# Designing a minibinder against MoaE

The target is molybdenum cofactor biosynthesis protein MoaE from a Thermoplasmata archaeon.

Target sequence: MSPVQALKELGAPGLGGIVLFVGRVRPDRTRLGRVRALTYESHRALALEEFRALEAEARERYEVGRIVIWHRIGTVPVAEPSVVIGAASAHRRAAFDATSMLIERLKSDVPLWKSERVRPGRPLRRRPSRGPARSAG

Starting binder: MEELKKKMKKYLDKRSKAGGYKYSLKLSENDDKISVEVILTKDKSTYRASMKMKKKYGSEEFIKLVLKRFAEELEF

Backbone model:
Amino acid sequence: MSPVQALKELGAPGLGGIVLFVGRVRPDRTRLGRVRALTYESHRALALEEFRALEAEARERYEVGRIVIWHRIGTVPVAEPSVVIGAASAHRRAAFDATSMLIERLKSDVPLWKSERVRPGRPLRRRPSRGPARSAG
Amino acid sequence: MEELKKKMKKYLDKRSKAGGYKYSLKLSENDDKISVEVILTKDKSTYRASMKMKKKYGSEEFIKLVLKRFAEELEF
Repeated sequence: MSPVQALKELGAPGLGGIVLFVGRVRPDRTRLGRVRALTYESHRALALEEFRALEAEARERYEVGRIVIWHRIGTVPVAEPSVVIGAASAHRRAAFDATSMLIERLKSDVPLWKSERVRPGRPLRRRPSRGPARSAG
Repeated sequence: MEELKKKMKKYLDKRSKAGGYKYSLKLSENDDKISVEVILTKDKSTYRASMKMKKKYGSEEFIKLVLKRFAEELEF
């Protein structure tokens, strides 16, 4: 999943406005600087049905020519994109409005199981970079 | 909500006994959606998972399937 690839998928003649939203996995909310990953799972058929319904609704409500709704499944390391949403239209207002609606509705309507391993407060000197080896990513 | 909560607790009780872990379950709802949070603890490891879904889906079988896979992945 690549924001650059999504931008290419949204490009078309006559679609001069492109809006792209990239949601990335954020690091630990505290200043303690922990590397964390999120794991996403879903009932595939239900998630795809909701994606299709959201795309159809966006096309009905807005004059958009192309739409991207991509969400990663499996483990997503910190700083990597977990979701890419975008819309392309002839004029910028439709692309902004559609992308905004899709972001909010994806969070609201799509049944994504989000999980993380939580460690209790153990001595901090046992905090190696807890991410998998960089070869995974 | 009470019926769904009762069924989920029954399922989780059975799985936690068989798997040797403890759990907490939080179900809440607003408007037309249900929010689920499950925290599993085995040994000194804690696993947290959550989801929000529309009430209109036949949620019991779906939730059981997700919780089963969740518990299986925590089989350390």

All structures and binding effects here are predicted; none has been measured.

## 1. Positions 6 and 69

Binder K6 has no steady target contact, and R69 grazes target E41. What follows from K to R at position 6 and R to N at position 69?

Result: Predicted affinity is about the same, so the starting design stays. Neither new residue makes a steady contact, suggesting there is little to lose here.

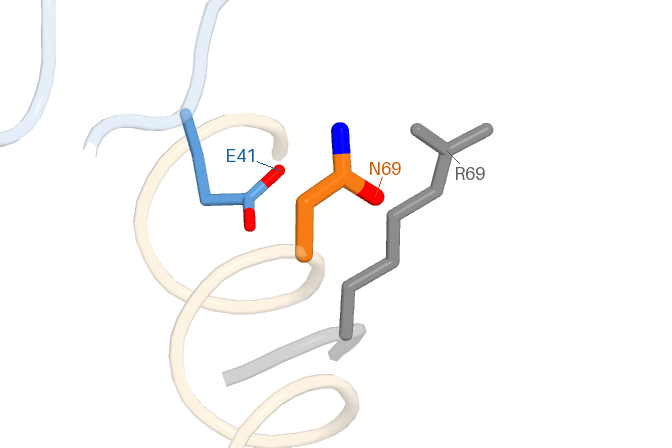
R to N at position 69 near target E41, with the old side chain gray, the new one orange and the target blue. Here and below, any dashes link polar atoms that lie close in one sampled model; only those that persist from model to model count as bonds in the text.

## 2. Positions 33 and 73

Binder K33 touches target S108 and forms a salt bridge with target D109; binder E73 lies near target E41. What do K to N at position 33 and E to D at position 73 do?

Result: Predicted affinity rises sharply, making this the best design so far. N33 only brushes target S108, while D73 makes a backbone hydrogen bond to target R117. Binder S45 and T46 gain contacts with target R119 and L32, respectively. The shorter acid may ease repulsion from E41, though neither substitution is tested alone.

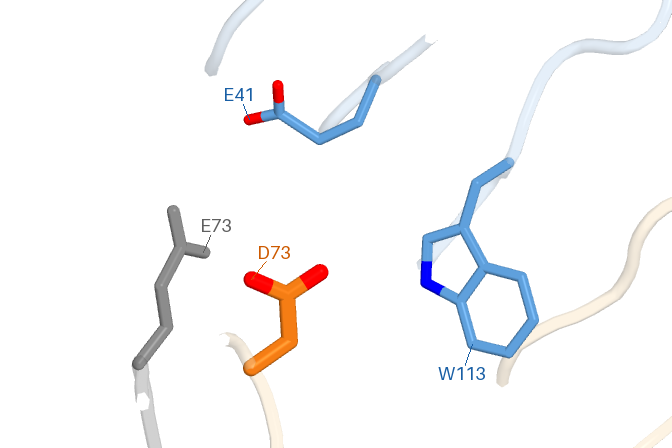
E to D at position 73, with target E41 and W113.

## 3. Positions 33 and 36

On binder strand 2, N33 and V36 lightly touch target S108 and W113, respectively. How do N to D at position 33 and V to I at position 36 fare?

Result: Predicted affinity is far lower, and the binder cannot be placed reliably. Target D109 may repel the new acid. The variant is dropped.

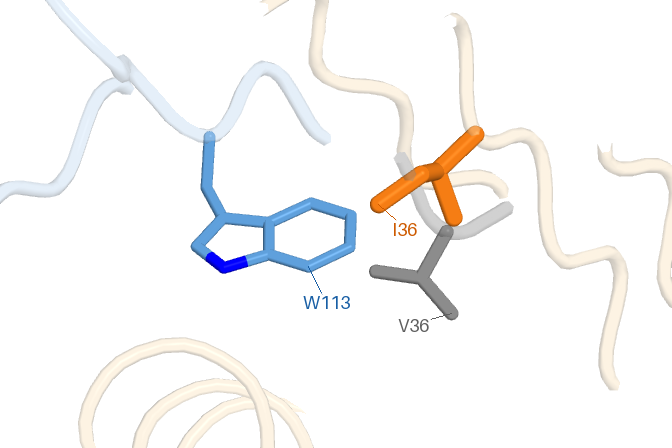
V to I at position 36, with target W113.

## 4. Positions 46 and 70

Binder T46 touches target L32 and pairs with target V118's backbone; binder F70 rests against target W113. What about T to K at position 46 and F to E at position 70?

Result: The pair is predicted to diminish binding greatly and is discarded. No dependable complex emerges, plausibly because charges suit these nonpolar contacts poorly.

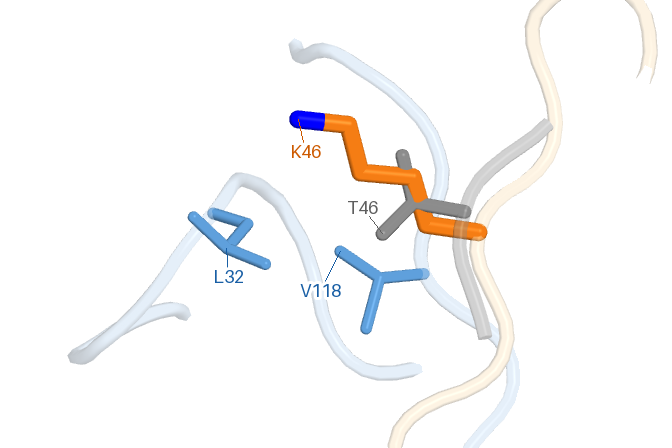
T to K at position 46, with target L32 and V118.

## 5. Positions 47 and 73

Binder Y47 hydrogen-bonds to target W113, and D73 to target R117. What happens with Y to F at position 47 and D to E at position 73?

Result: Predicted affinity falls steeply, and the binder's placement is uncertain. Removing the hydroxyl and lengthening the acid near target E41 could both hurt. Neither is kept.

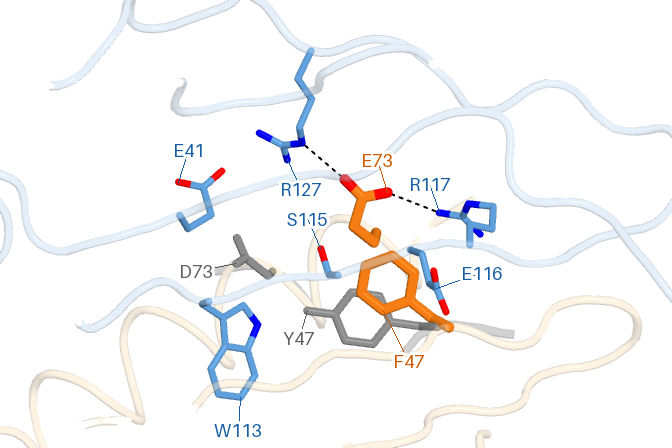
Y to F at position 47 and D to E at position 73, with target E41, W113 and R117.

## 6. Positions 44 and 45

Binder K44 lies against target P120, and S45 hydrogen-bonds to target R119. Do K to M at position 44 and S to A at position 45 matter?

Result: Predicted affinity holds about level, and the best design so far stays. M44 skims target V118 through P120, while A45 still touches R119. The serine's hydrogen bond seems dispensable.

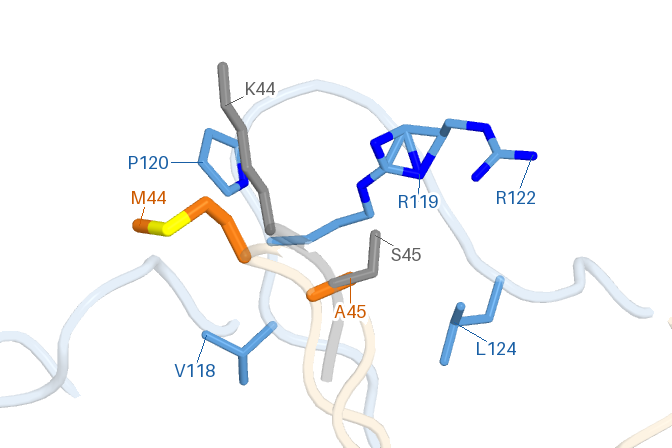
K to M at position 44 and S to A at position 45, with target V118, R119 and P120.

## 7. Positions 47 and 48

On binder strand 3, Y47 hydrogen-bonds to target W113, and R48 forms a salt bridge with target E116. What comes of Y to F at position 47 and R to N at position 48?

Result: Predicted affinity falls, so both are dropped. Backbone pairing with target E116 survives, but both side-chain bonds disappear, which probably explains the decline.

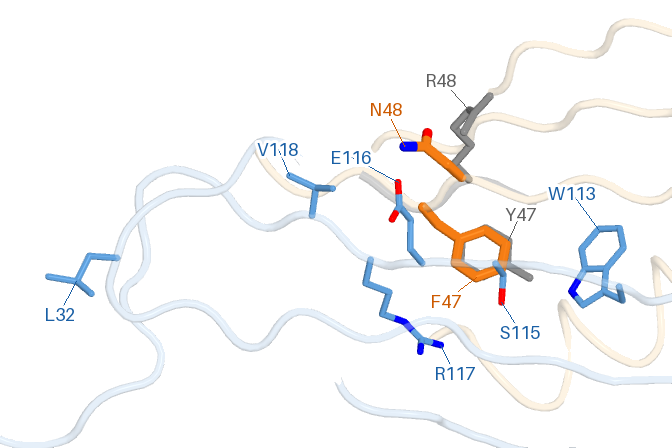
Y to F at position 47 and R to N at position 48, with target W113 and S115 through R117.

## 8. Positions 54 and 56

Binder K54 forms salt bridges with target E50 and D109, and K56 with E50. How do K to G at position 54 and K to L at position 56 affect binding?

Result: Predicted affinity is much lower, and the lysines stay. G54 gains a backbone hydrogen bond with target D109, but L56 has no steady contact. This acidic patch appears to prefer positive partners.

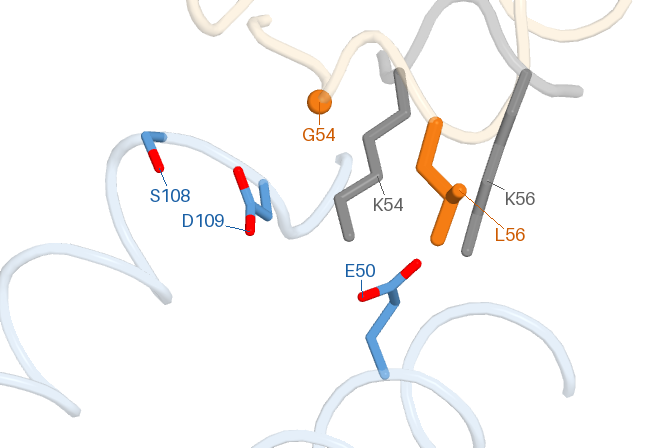
K to G at position 54 and K to L at position 56, with target E50, S108 and D109.

## 9. Positions 53 and 56

Binder M53 leans on target P111, and K56 pairs with target E50. What follows from M to V at position 53 and K to A at position 56?

Result: Predicted affinity falls sharply, with no reliable bound arrangement, and the variant is set aside. Valine may not reach the proline, and alanine cannot form a salt bridge.

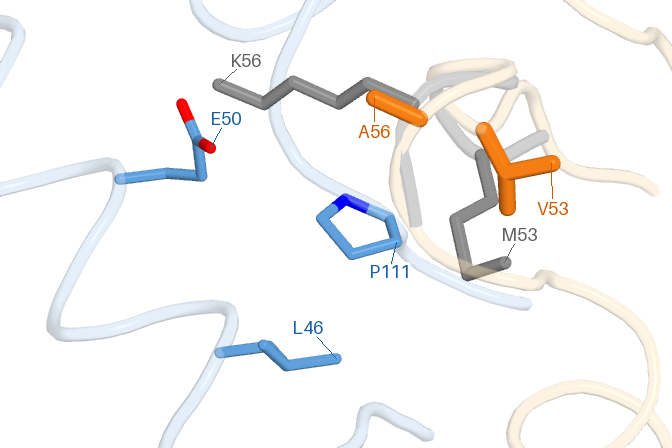
M to V at position 53 and K to A at position 56, with target L46, E50 and P111.

## 10. Positions 38 and 61

Binder V38 contacts target W113, while E61, on helix 2, grazes target H43 and L46. What about V to R at position 38 and E to L at position 61?

Result: The pair is predicted to diminish binding and is not kept. L61 settles against target L46 and R38 still meets W113, but binder S45 and T46 lose contacts. Placing a charge beside the tryptophan may outweigh the added packing.

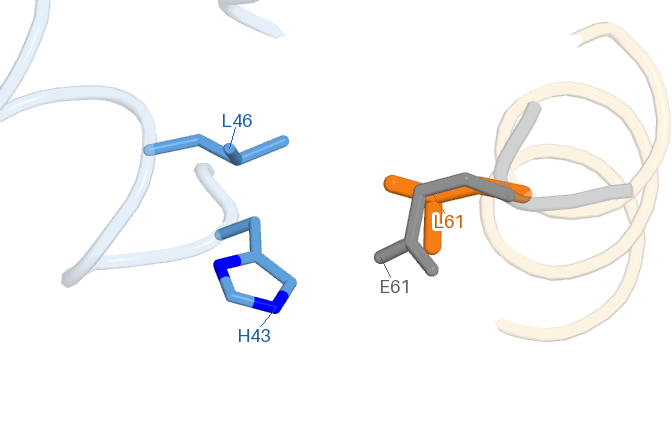
E to L at position 61, with target H43 and L46.

## 11. Positions 47 and 69

Binder Y47 hydrogen-bonds to target W113, and R69 now lies against target E41 and W113. How do Y to F at position 47 and R to H at position 69 fare?

Result: Predicted affinity is lower, so neither is adopted. H69 adds contact with target S42, but F47 lacks the hydrogen bond. Every variant with F47 fares worse, implicating the hydroxyl without isolating it.

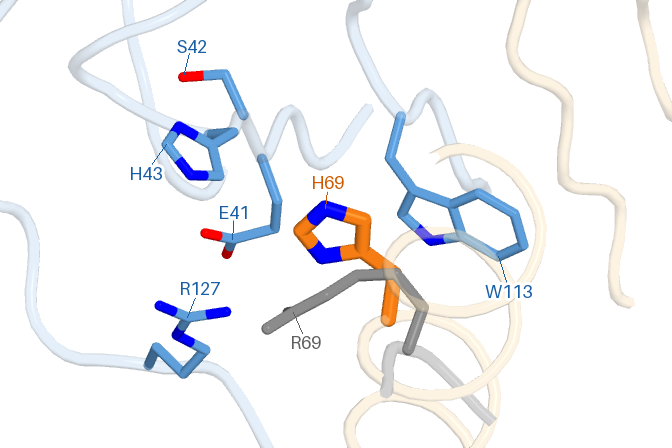
R to H at position 69, with target E41, S42 and W113.

## 12. Positions 44 and 70

Binder K44 touches target P120, and F70 touches target W113. What do K to L at position 44 and F to W at position 70 do?

Result: Predicted affinity falls a long way, and both are dropped. L44 only brushes P120. W70 still meets W113, but binder Y47's hydrogen bond moves to target S115, and S45 loses target R119. The larger ring may crowd its neighbors.

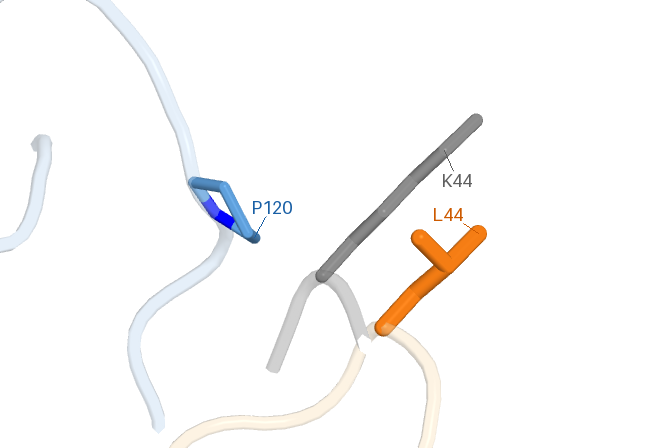
K to L at position 44, with target P120.

## 13. Positions 49 and 52

Binder A49 sits against target W113 and S115, while K52 skims target S108 and V110 through L112. What happens with A to I at position 49 and K to R at position 52?

Result: Predicted affinity is far lower, and the variant is discarded. Its placement is uncertain, perhaps because isoleucine is too bulky for alanine's space.

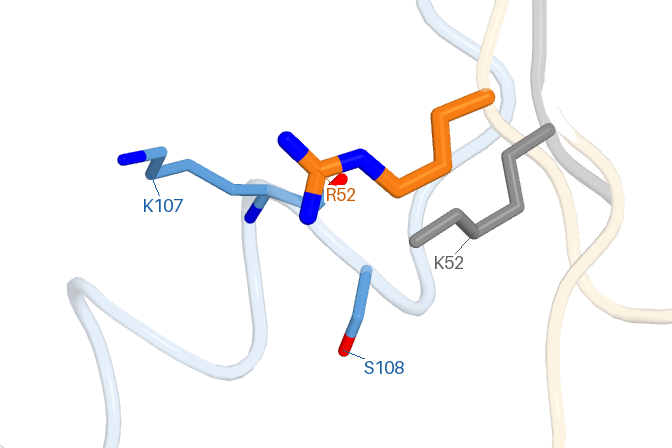
K to R at position 52, with target K107 and S108.

## 14. Positions 33 and 46

Binder N33 grazes target S108, and T46 meets target L32 and V118. What comes of N to H at position 33 and T to I at position 46?

Result: The pair is predicted to boost binding and becomes the best design so far. H33 hydrogen-bonds to target D109 and the backbone of S108. I46 keeps threonine's contacts, and binder D73 gains a hydrogen bond to target S115 and a salt bridge with target R117. Histidine's reach and isoleucine's nonpolar surface may both help.

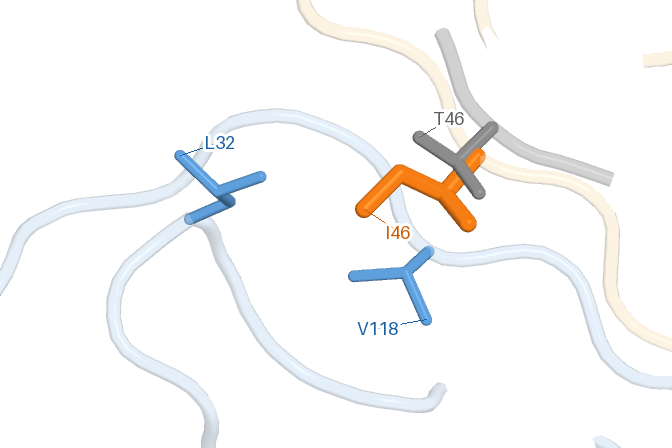
T to I at position 46, with target L32 and V118.

## 15. Positions 57 and 69

Binder Y57 touches target L46 and hydrogen-bonds to target E50; binder R69 now forms a salt bridge with target E41. What about Y to H at position 57 and R to N at position 69?

Result: Predicted affinity falls steeply, so neither is kept. H57 preserves tyrosine's contacts, but N69 loses the bridge, and binder Y47, D73 and E75 each lose a bond. Arginine may matter more now than in variant 1, where there was no bridge to lose.

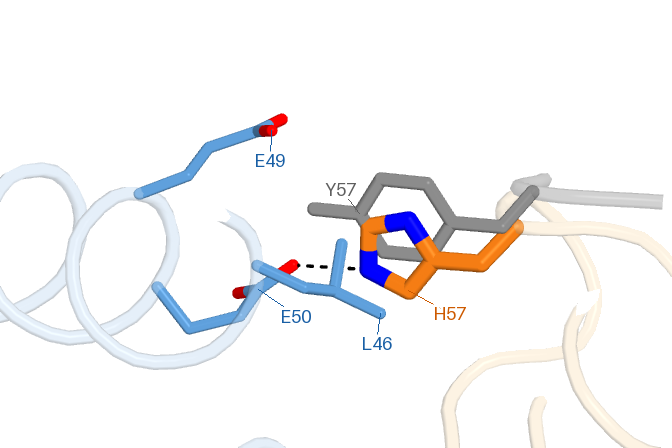
Y to H at position 57, with target L46, E49 and E50.

## 16. Positions 48 and 51

Binder R48 pairs with target E116, and M51 lies across target P111, L112 and W113. How do R to K at position 48 and M to L at position 51 fare?

Result: Predicted affinity is much lower, and both are dropped. The new residues keep the same partners, though binder D73 loses its salt bridge with target R117. The contacts do not explain so large a fall.

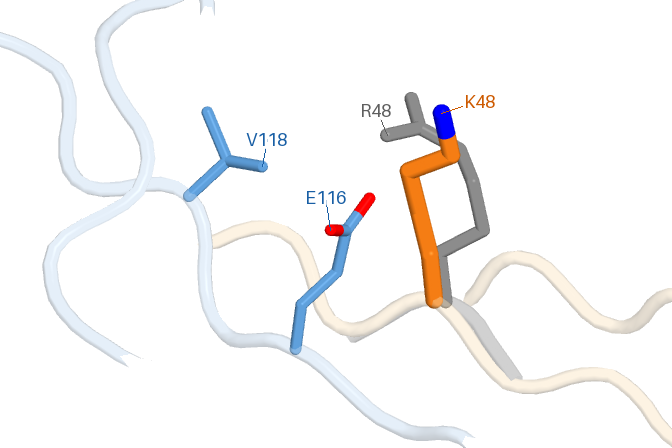
R to K at position 48, with target E116 and V118.

## 17. Positions 52 and 69

Binder K52 touches target S108, and R69 bridges to target E41. What follows from K to R at position 52 and R to N at position 69?

Result: Predicted affinity falls, and the variant is set aside. R52 still meets S108, but N69 retains only target W113. Binder Y47, D73 and E75 lose the same bonds as in variant 15, suggesting that R69 supports this network.

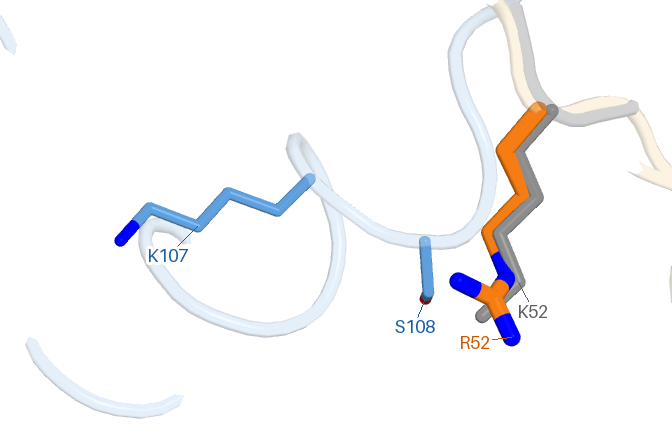
K to R at position 52, with target K107 and S108.

## What the predictions favor

The best design overall is variant 14, which carries H33, I46 and D73 and has far higher predicted affinity than the start.

Final binder: MEELKKKMKKYLDKRSKAGGYKYSLKLSENDDHISVEVILTKDKSIYRASMKMKKKYGSEEFIKLVLKRFAEDLEF

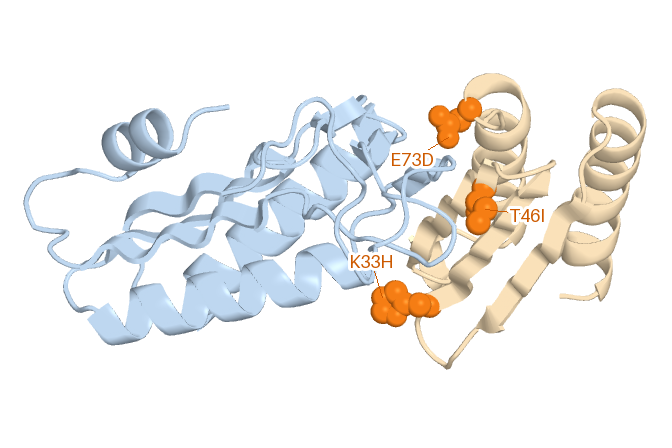
The final complex, with the target pale blue, the binder pale orange and side chains that differ from the start as orange spheres.

The predictions favor a binder strand whose backbone at positions 46, 48 and 50 pairs with target V118, E116 and K114. Nonpolar side chains surround this pairing: binder V38, A49, M51 and F70 against target W113, M53 against target P111, and I46 against target L32.

Around that core, they favor hydrogen-bonding side chains at binder H33 and Y47, a short acid at position 73, and positive charges facing the target's acids: binder R48 toward E116, K54 toward E50 and D109, and R69 toward E41.

They disfavor charge at binder positions 38 and 70, extra bulk at 49 and 70, an acid at 33, and loss of the Y47 hydroxyl, the interface methionines or the salt bridges at 48, 54, 56 and 69. Because every variant pairs two substitutions, each single-position preference remains an inference.